Side-chain substitutions in a nanobody designed against the UPF0235 protein HVN35_01075

The target is the UPF0235 protein HVN35_01075 from Methanobacteriaceae: MNRVQSTAKGITVNIEVSPNSSKFQITGYNQWRQTLEVKIKAPPSKGKANKEIMKEFSKLTGYETEIVSGHKSRRKTLRINGITEQSFVNILKKLKIDL

The starting binder is a nanobody (VHH) of 124 residues: QVQLQESGGGLVQAGGSLRLSCAASEHLDDYTVMGWFRQAPGKEREFVAAILWRLGNTYYADSVKGRFTISRDNAKRTQYLQMSSLKPEDTAVYYCAARLGYVEDFRPERYSYWGQGTQVTVSS

A model of the two together, with the target as the first chain:
Amino acid sequence: MNRVQSTAKGITVNIEVSPNSSKFQITGYNQWRQTLEVKIKAPPSKGKANKEIMKEFSKLTGYETEIVSGHKSRRKTLRINGITEQSFVNILKKLKIDL
Amino acid sequence: QVQLQESGGGLVQAGGSLRLSCAASEHLDDYTVMGWFRQAPGKEREFVAAILWRLGNTYYADSVKGRFTISRDNAKRTQYLQMSSLKPEDTAVYYCAARLGYVEDFRPERYSYWGQGTQVTVSS
């Protein structure tokens, strides 16, 4: 039950990042790790990956996204401020991603 | 900044049809949600229809469902509102609007970019 958690001000979601891809893409959900699988264009170094992740999730949802843990890890926890869990789940369903 | 320009408004008889267009001044992000709102005199601006720019999903207010169809042409950076079976209560200024994010929240406050509006008048 840690894949998406409601907070007073939004949600948190765990992701696993694959860098150096041709495009940004949420590709699936890993049931064992309870993480969204995310491909990004940026290389893994110097905060470029983190900037792309925050930008792309903010654009996808319309809400501000920040990384709250895992800044130097391929496994990260995001906070998406202001969005409800149901709204985020519905967005993922539009991308054909089931949690 | 994205600028939006509506066209196609005018006077039409009840039961008639009209097609509104809204062109964007520059390329739209894939996560753009385009929409139409309308405002009759003395009333608040209300949601009419929305379309997810890349995915093509559409949403309609109950009052127009079955009569209005929203669509878009990505190459022309233009969305359309086909209005059919028009009623006098559809008379309003129609506004094109845009925002980022696929959240299903169609309140006017969520939209960042607005056109100037085009008048639609439906006579009985």

The site comprises helical target residues, including Lys59, Leu60, Ile91 and Lys94, and loop residues such as Gly62 and Tyr63. In the binder's CDR1, Asp29 and Tyr31 meet target Lys59, while Leu52 and Leu55 of CDR2 rest against target Lys94. CDR3 hydrogen-bonds to the target backbone and places side chains against target Leu60, Tyr63, Ile91 and Lys94. Numbering is sequential along each chain and follows no antibody scheme.

Nothing here is measured: the structures are predicted, and every binding outcome is inferred from them. Each mutant is built on and compared with the baseline, the best design up to that point.

The first mutant, p.Asp29Ser, replaces a CDR1 aspartate that lies against target Lys59 and forms a salt bridge with it. The substitution is expected to hurt greatly. Serine only grazes the lysine, probably because it is shorter and lacks the carboxylate that pairs with the positive charge.

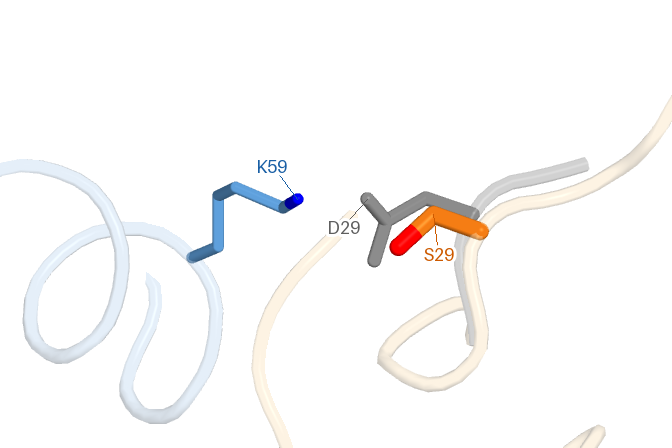
Binder p.Asp29Ser beside target Lys59, with the old side chain gray, the new one orange and the target blue. In every panel, a dashed line is a polar contact in that particular model; the discussion ignores those that don't recur across predictions.

The next mutant combines p.Tyr102Arg, p.Val103Ile and p.Arg110Tyr in CDR3. Binder Tyr102 shares a backbone hydrogen bond with target Leu60 and contacts Leu60 and Ile91. Binder Val103 and Arg110 both touch target Tyr63, and Arg110 also hydrogen-bonds to the backbone of target Gly62. By the model, this mutant is far less likely to bind, and it has no reliable placement. A charge introduced against nonpolar side chains is a plausible cause, but the three effects cannot be separated.

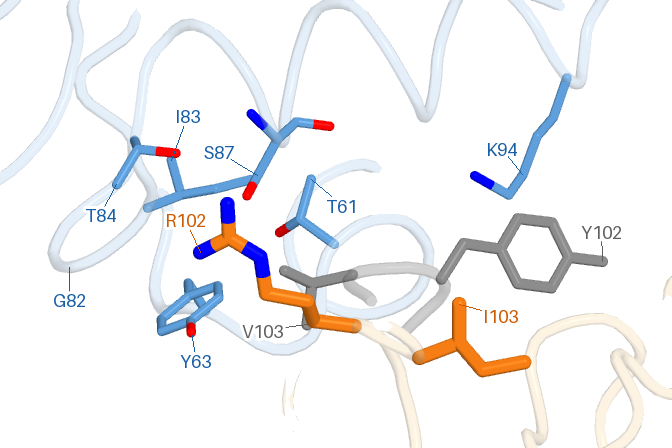
Binder p.Tyr102Arg and p.Val103Ile, overlaid on the baseline pose near target Tyr63, Ile83, Ser87 and Lys94.

With p.Tyr31Ala, p.Tyr59Ser and p.Glu104Phe, all three CDRs change. Binder Tyr31 rests on target Lys59 and Leu60, binder Tyr59 brushes target Lys94, and binder Glu104 forms a salt bridge with Lys94. The combination is predicted to be harmful. The binder adopts a different pose, with its Phe104 against target Gly62 and Tyr63 and backbone-bonded to Gly62. Its Ser59 skims target Tyr63, and its Ala31 has no stable partner. The new contacts apparently do not repay those lost.

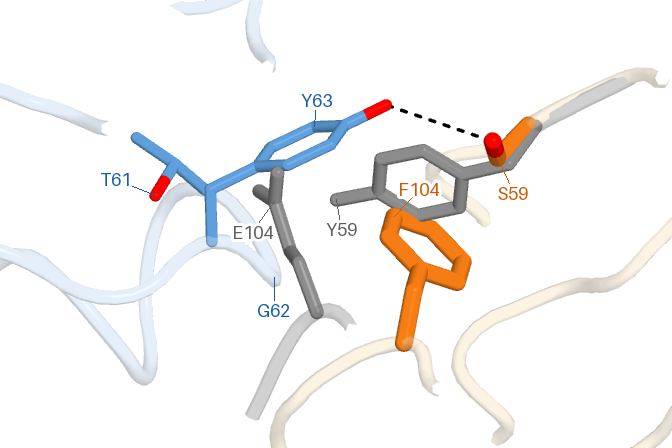
Binder p.Glu104Phe and p.Tyr59Ser near target Thr61, Gly62 and Tyr63, with the old binder overlaid on the new pose.

The substitution p.Ser112Ala alters a CDR3 serine that makes no lasting contact with the target. It is predicted to be harmless but to bring no gain. Alanine is equally uninvolved, which probably explains the result, and the starting design remains the baseline.

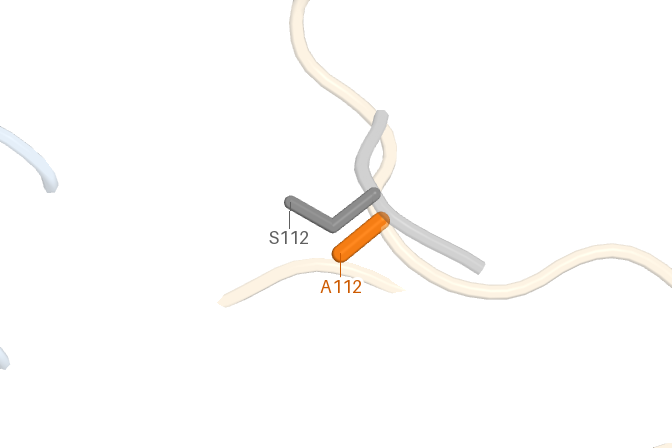
Binder p.Ser112Ala, with no target residue near enough to draw.

In p.Leu100Phe, the residue replaced is a CDR3 leucine in marginal contact with target Lys59 and Gly62. The change is expected to reduce affinity. Phenylalanine does settle against target Lys59, so the contacts do not explain the loss.

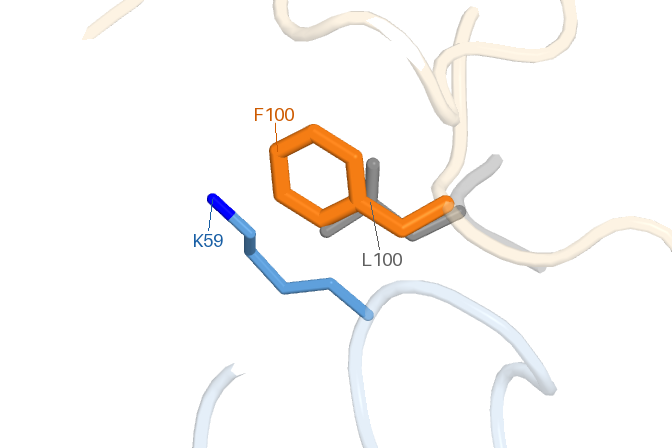
Binder p.Leu100Phe beside target Lys59.

Another CDR3 mutant carries p.Leu100Thr, p.Gly101Gln and p.Arg110Phe. Besides the lightly engaged Leu100, it changes binder Gly101, whose backbone hydrogen-bonds to that of target Lys59, and binder Arg110, the partner of target Gly62 and Tyr63. The set is predicted to be very harmful, and no dependable complex emerges. Crowding at the glycine and loss of the arginine's hydrogen bond are both possible reasons.

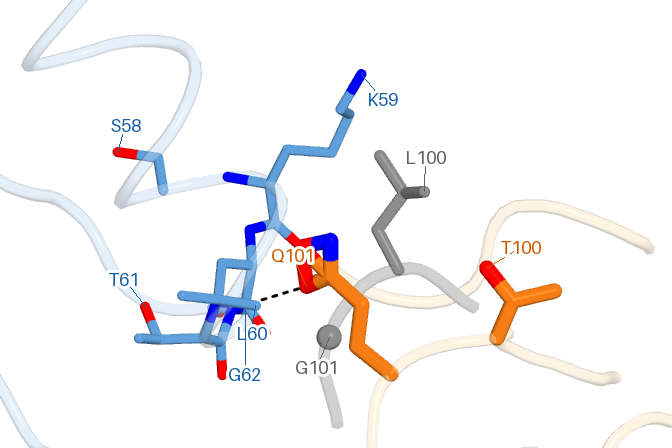
Binder p.Gly101Gln and p.Leu100Thr along target Ser58 to Gly62.

The substitutions p.Asp29Ala, p.Tyr31His and p.Asp105Arg alter both CDR1 partners of target Lys59, along with a CDR3 aspartate that scarcely reaches target Tyr63. Binding becomes much less likely, by the model, which cannot position this mutant with confidence. Loss of the Asp29 salt bridge would fit the serine result, although the other changes may contribute.

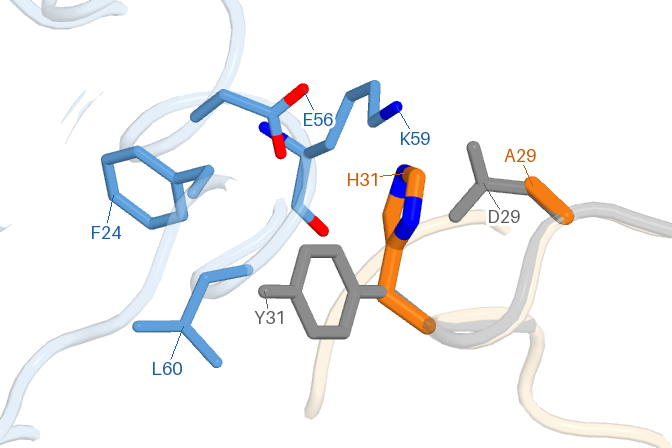
Binder p.Tyr31His and p.Asp29Ala, overlaid on the baseline pose near target Phe24, Glu56, Lys59 and Leu60.

Next come p.Arg54Lys and p.Asn57Asp in CDR2 with p.Arg99Lys in CDR3, all at positions without persistent target contact. Together they are expected to help, and this mutant becomes the baseline. The new residues make no steady contact either, but binder Tyr59 now hydrogen-bonds to target Lys94, and binder Val103 reaches target Ile83 and Ser87. The benefit seems indirect, perhaps an adjustment of the loops, and cannot be assigned to any one substitution.

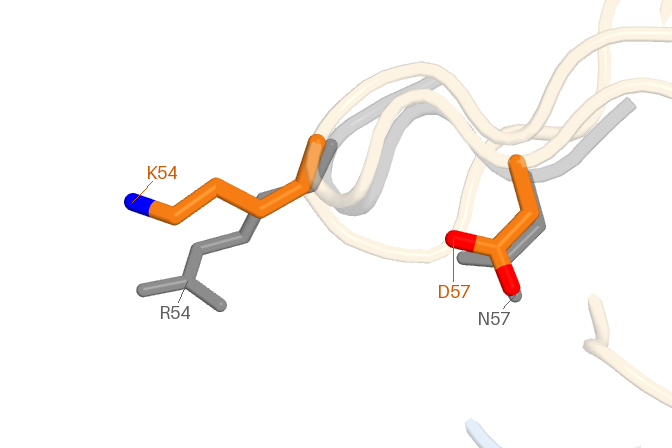
Binder p.Asn57Asp and p.Arg54Lys, with no target residue close enough to show.

On this baseline, p.Leu52Arg is combined with p.Arg107Ser and p.Tyr111Phe. Binder Leu52 lies against target Lys94, whereas the two CDR3 residues have no regular partner on the target. The mutant is expected to reduce affinity sharply, and its pose is uncertain. Leucine can cover the hydrocarbon stem of a lysine, while arginine may repel its charged tip, though that change is not tested alone.

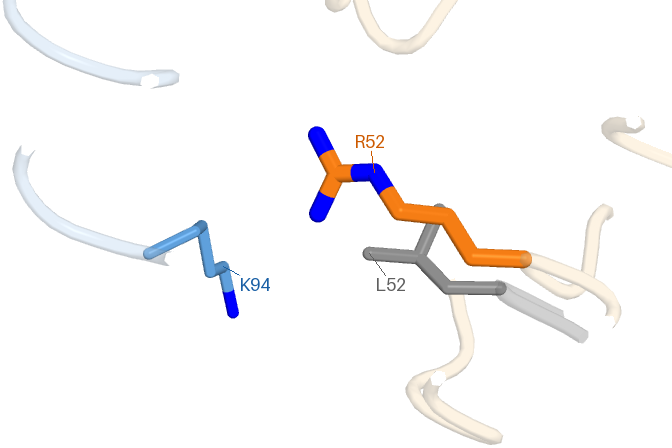
Binder p.Leu52Arg beside target Lys94.

The substitution p.Tyr31Phe removes the hydroxyl from the CDR1 ring that sits on target Lys59 and Leu60. It is expected to enhance affinity and is carried forward. Phenylalanine keeps those contacts and adds target Phe24, while binder Leu100 now leans on target Lys59. A wholly nonpolar ring probably suits the hydrophobic surface of target Phe24 and Leu60 better than one with a polar tip.

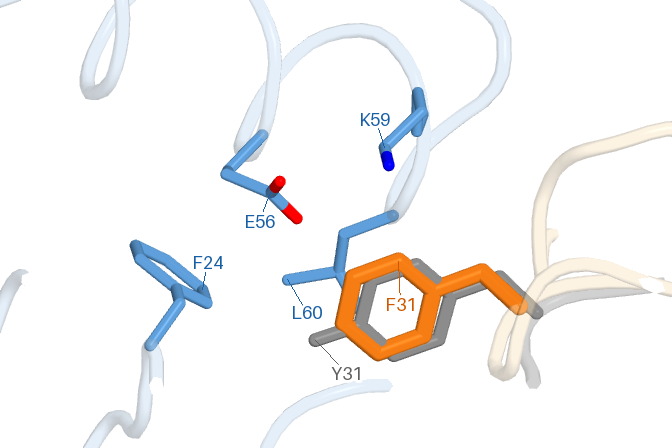
Binder p.Tyr31Phe among target Phe24, Glu56, Lys59 and Leu60.

In CDR2, p.Tyr59Glu replaces the tyrosine that hydrogen-bonds to target Lys94. This is predicted to be harmful. Glutamate finds no stable contact, and binder Val103 loses target Ser87. Although its charge complements lysine, glutamate may be too short to bridge the gap.

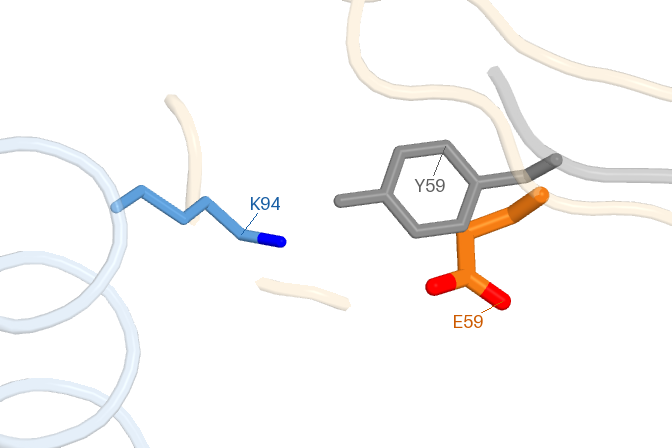
Binder p.Tyr59Glu near target Lys94.

At the same position, p.Tyr59Val exchanges that partner of target Lys94 for a small branched residue. The mutant is less likely to bind, by the model. Valine makes no lasting contact, which suggests that the position benefits from both the reach and the hydroxyl of tyrosine.

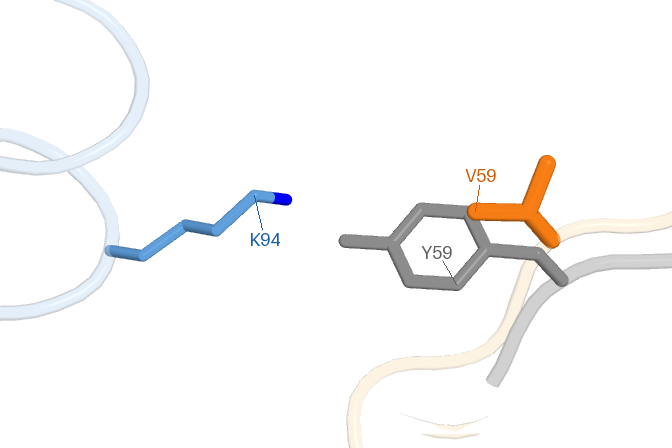
Binder p.Tyr59Val near target Lys94.

The mutant p.Phe31Val removes the binder ring that contacts target Phe24, Lys59 and Leu60. It is expected to hurt badly, and no trustworthy pose is found. Valine is nonpolar but probably too small to span this surface.

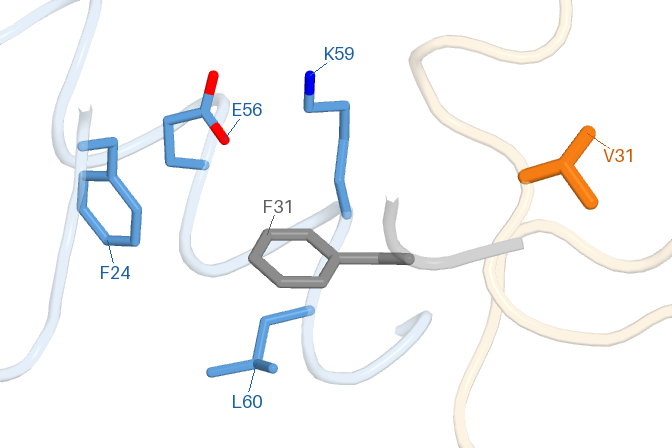
Binder p.Phe31Val, overlaid on the baseline pose near target Phe24, Glu56, Lys59 and Leu60.

With p.Phe31Trp, a larger ring replaces the same partner of target Phe24, Lys59 and Leu60. Affinity is expected to fall. Tryptophan retains target Lys59 and Leu60 but trades Phe24 for Leu95. Binder Leu100 also loses its packing against target Lys59, as does binder Tyr102 against target Leu60. The extra bulk appears to displace the neighboring CDR3 side chains.

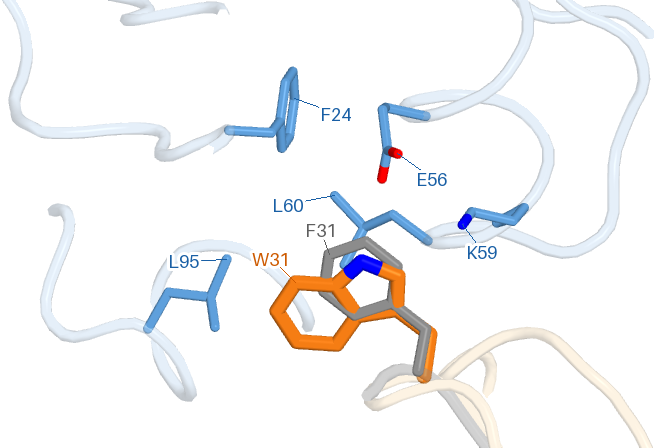
Binder p.Phe31Trp among target Phe24, Lys59, Leu60 and Leu95.

The substitution p.Asp29Arg reverses the charge of the binder residue salt-bridged to target Lys59. By the model, binding is far less likely, and the complex is left poorly defined. Repulsion may add to the loss of the bridge. Together with the mutants carrying serine or alanine here, this points to a need for negative charge.

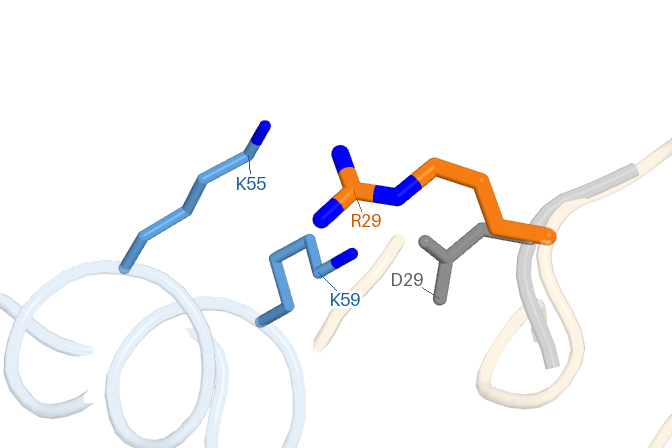
Binder p.Asp29Arg, overlaid on the baseline pose near target Lys55 and Lys59.

A further mutant joins p.Phe31Tyr, p.Leu52Gln and p.Asp105Asn. In the baseline, binder Phe31 touches target Phe24, Lys59 and Leu60, binder Leu52 touches target Lys94, and binder Asp105 grazes target Tyr63. The combination is predicted to be highly harmful. The restored tyrosine loses target Phe24, glutamine still lies against target Lys94, and asparagine has no steady contact. Undoing a favorable substitution probably accounts for part of the loss, while the shares of the other two are unknown.

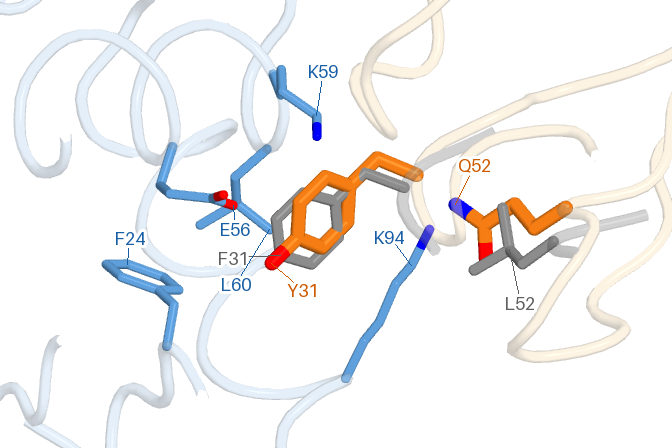
Binder p.Phe31Tyr and p.Leu52Gln with target Phe24, Lys59, Leu60 and Lys94.

In p.Tyr102Leu, an aliphatic side chain replaces the CDR3 tyrosine that rests on target Leu60 and Ile91 and is backbone-bonded to Leu60. The substitution is predicted to be helpful and joins the baseline. Leucine makes the same contacts, so these alone do not explain the gain. It may simply fit this nonpolar surface better, a reading consistent with the poor showing of the mutant that has arginine here.

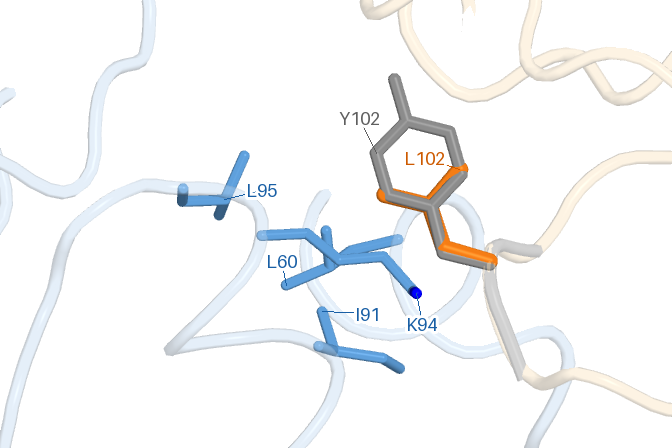
Binder p.Tyr102Leu among target Leu60, Ile91, Lys94 and Leu95.

The mutant p.Gly101Gln adds a polar side chain where the binder backbone hydrogen-bonds to that of target Lys59. It is expected to reduce affinity greatly, and the binder cannot be placed reliably. Seen earlier only in combination, this substitution is sufficient for a large predicted loss on the present baseline, perhaps because it holds the two backbones apart.

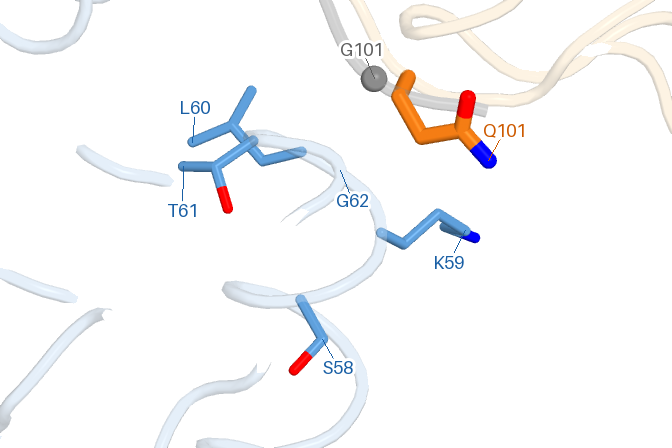
Binder p.Gly101Gln along target Ser58 to Gly62.

With p.Gly101Phe, the same backbone partner of target Lys59 receives an aromatic ring. This is expected to hurt severely, and no convincing pose results. Since polar and nonpolar replacements fare alike, the likely constraint is space, or a backbone conformation that glycine adopts most easily.

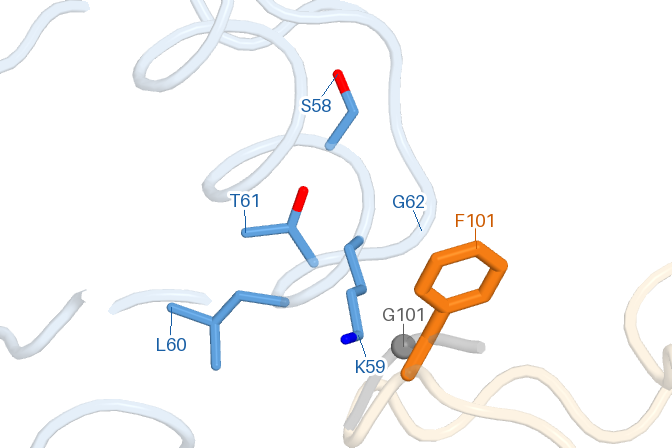
Binder p.Gly101Phe along target Ser58 to Gly62.

The best design overall carries p.Tyr31Phe, p.Arg54Lys, p.Asn57Asp, p.Arg99Lys and p.Tyr102Leu. Its interface is predicted with confidence, and by the model it is far more likely to bind than the starting design.

Its sequence is: QVQLQESGGGLVQAGGSLRLSCAASEHLDDFTVMGWFRQAPGKEREFVAAILWKLGDTYYADSVKGRFTISRDNAKRTQYLQMSSLKPEDTAVYYCAAKLGLVEDFRPERYSYWGQGTQVTVSS

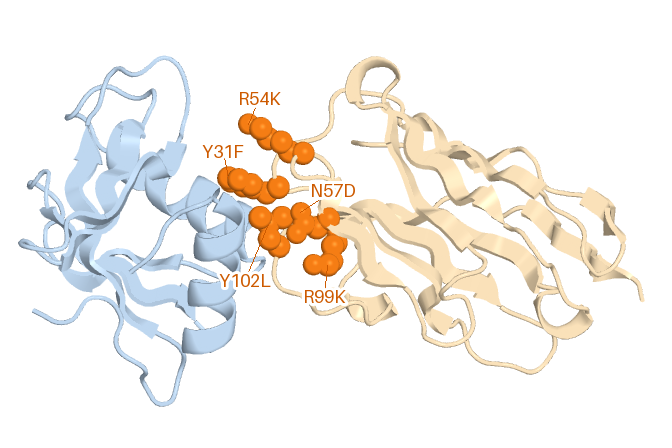
The whole final complex, with the target pale blue, the binder pale orange and side chains that differ from the start as orange spheres.

The predictions favor a binder that engages target Lys59 and Lys94 while covering the nonpolar residues nearby. In CDR1, this means Asp29 for the salt bridge to target Lys59, and Phe31 as a nonpolar ring of moderate size against target Phe24 and Leu60. In CDR3, Gly101 and Leu102 pair with the target backbone, the leucine also covering target Leu60 and Ile91. Target Lys94 is met by binder Leu52 and Leu55, a hydrogen bond from binder Tyr59 and the charge of binder Glu104, while binder Val103 and Arg110 hold target Tyr63. Of these partners of Lys94 and Tyr63, only Tyr59 is tested alone. Binder Lys54, Asp57 and Lys99 are favored as a group, despite having no steady contact themselves.

The predictions argue against removing or reversing the charge at binder position 29, using a smaller, larger or more polar residue at 31, shortening 59, and placing phenylalanine at 100 or a bulky side chain at 101. More tentatively, since the evidence comes from combined substitutions, they also disfavor arginine or glutamine at binder position 52 and arginine at 102.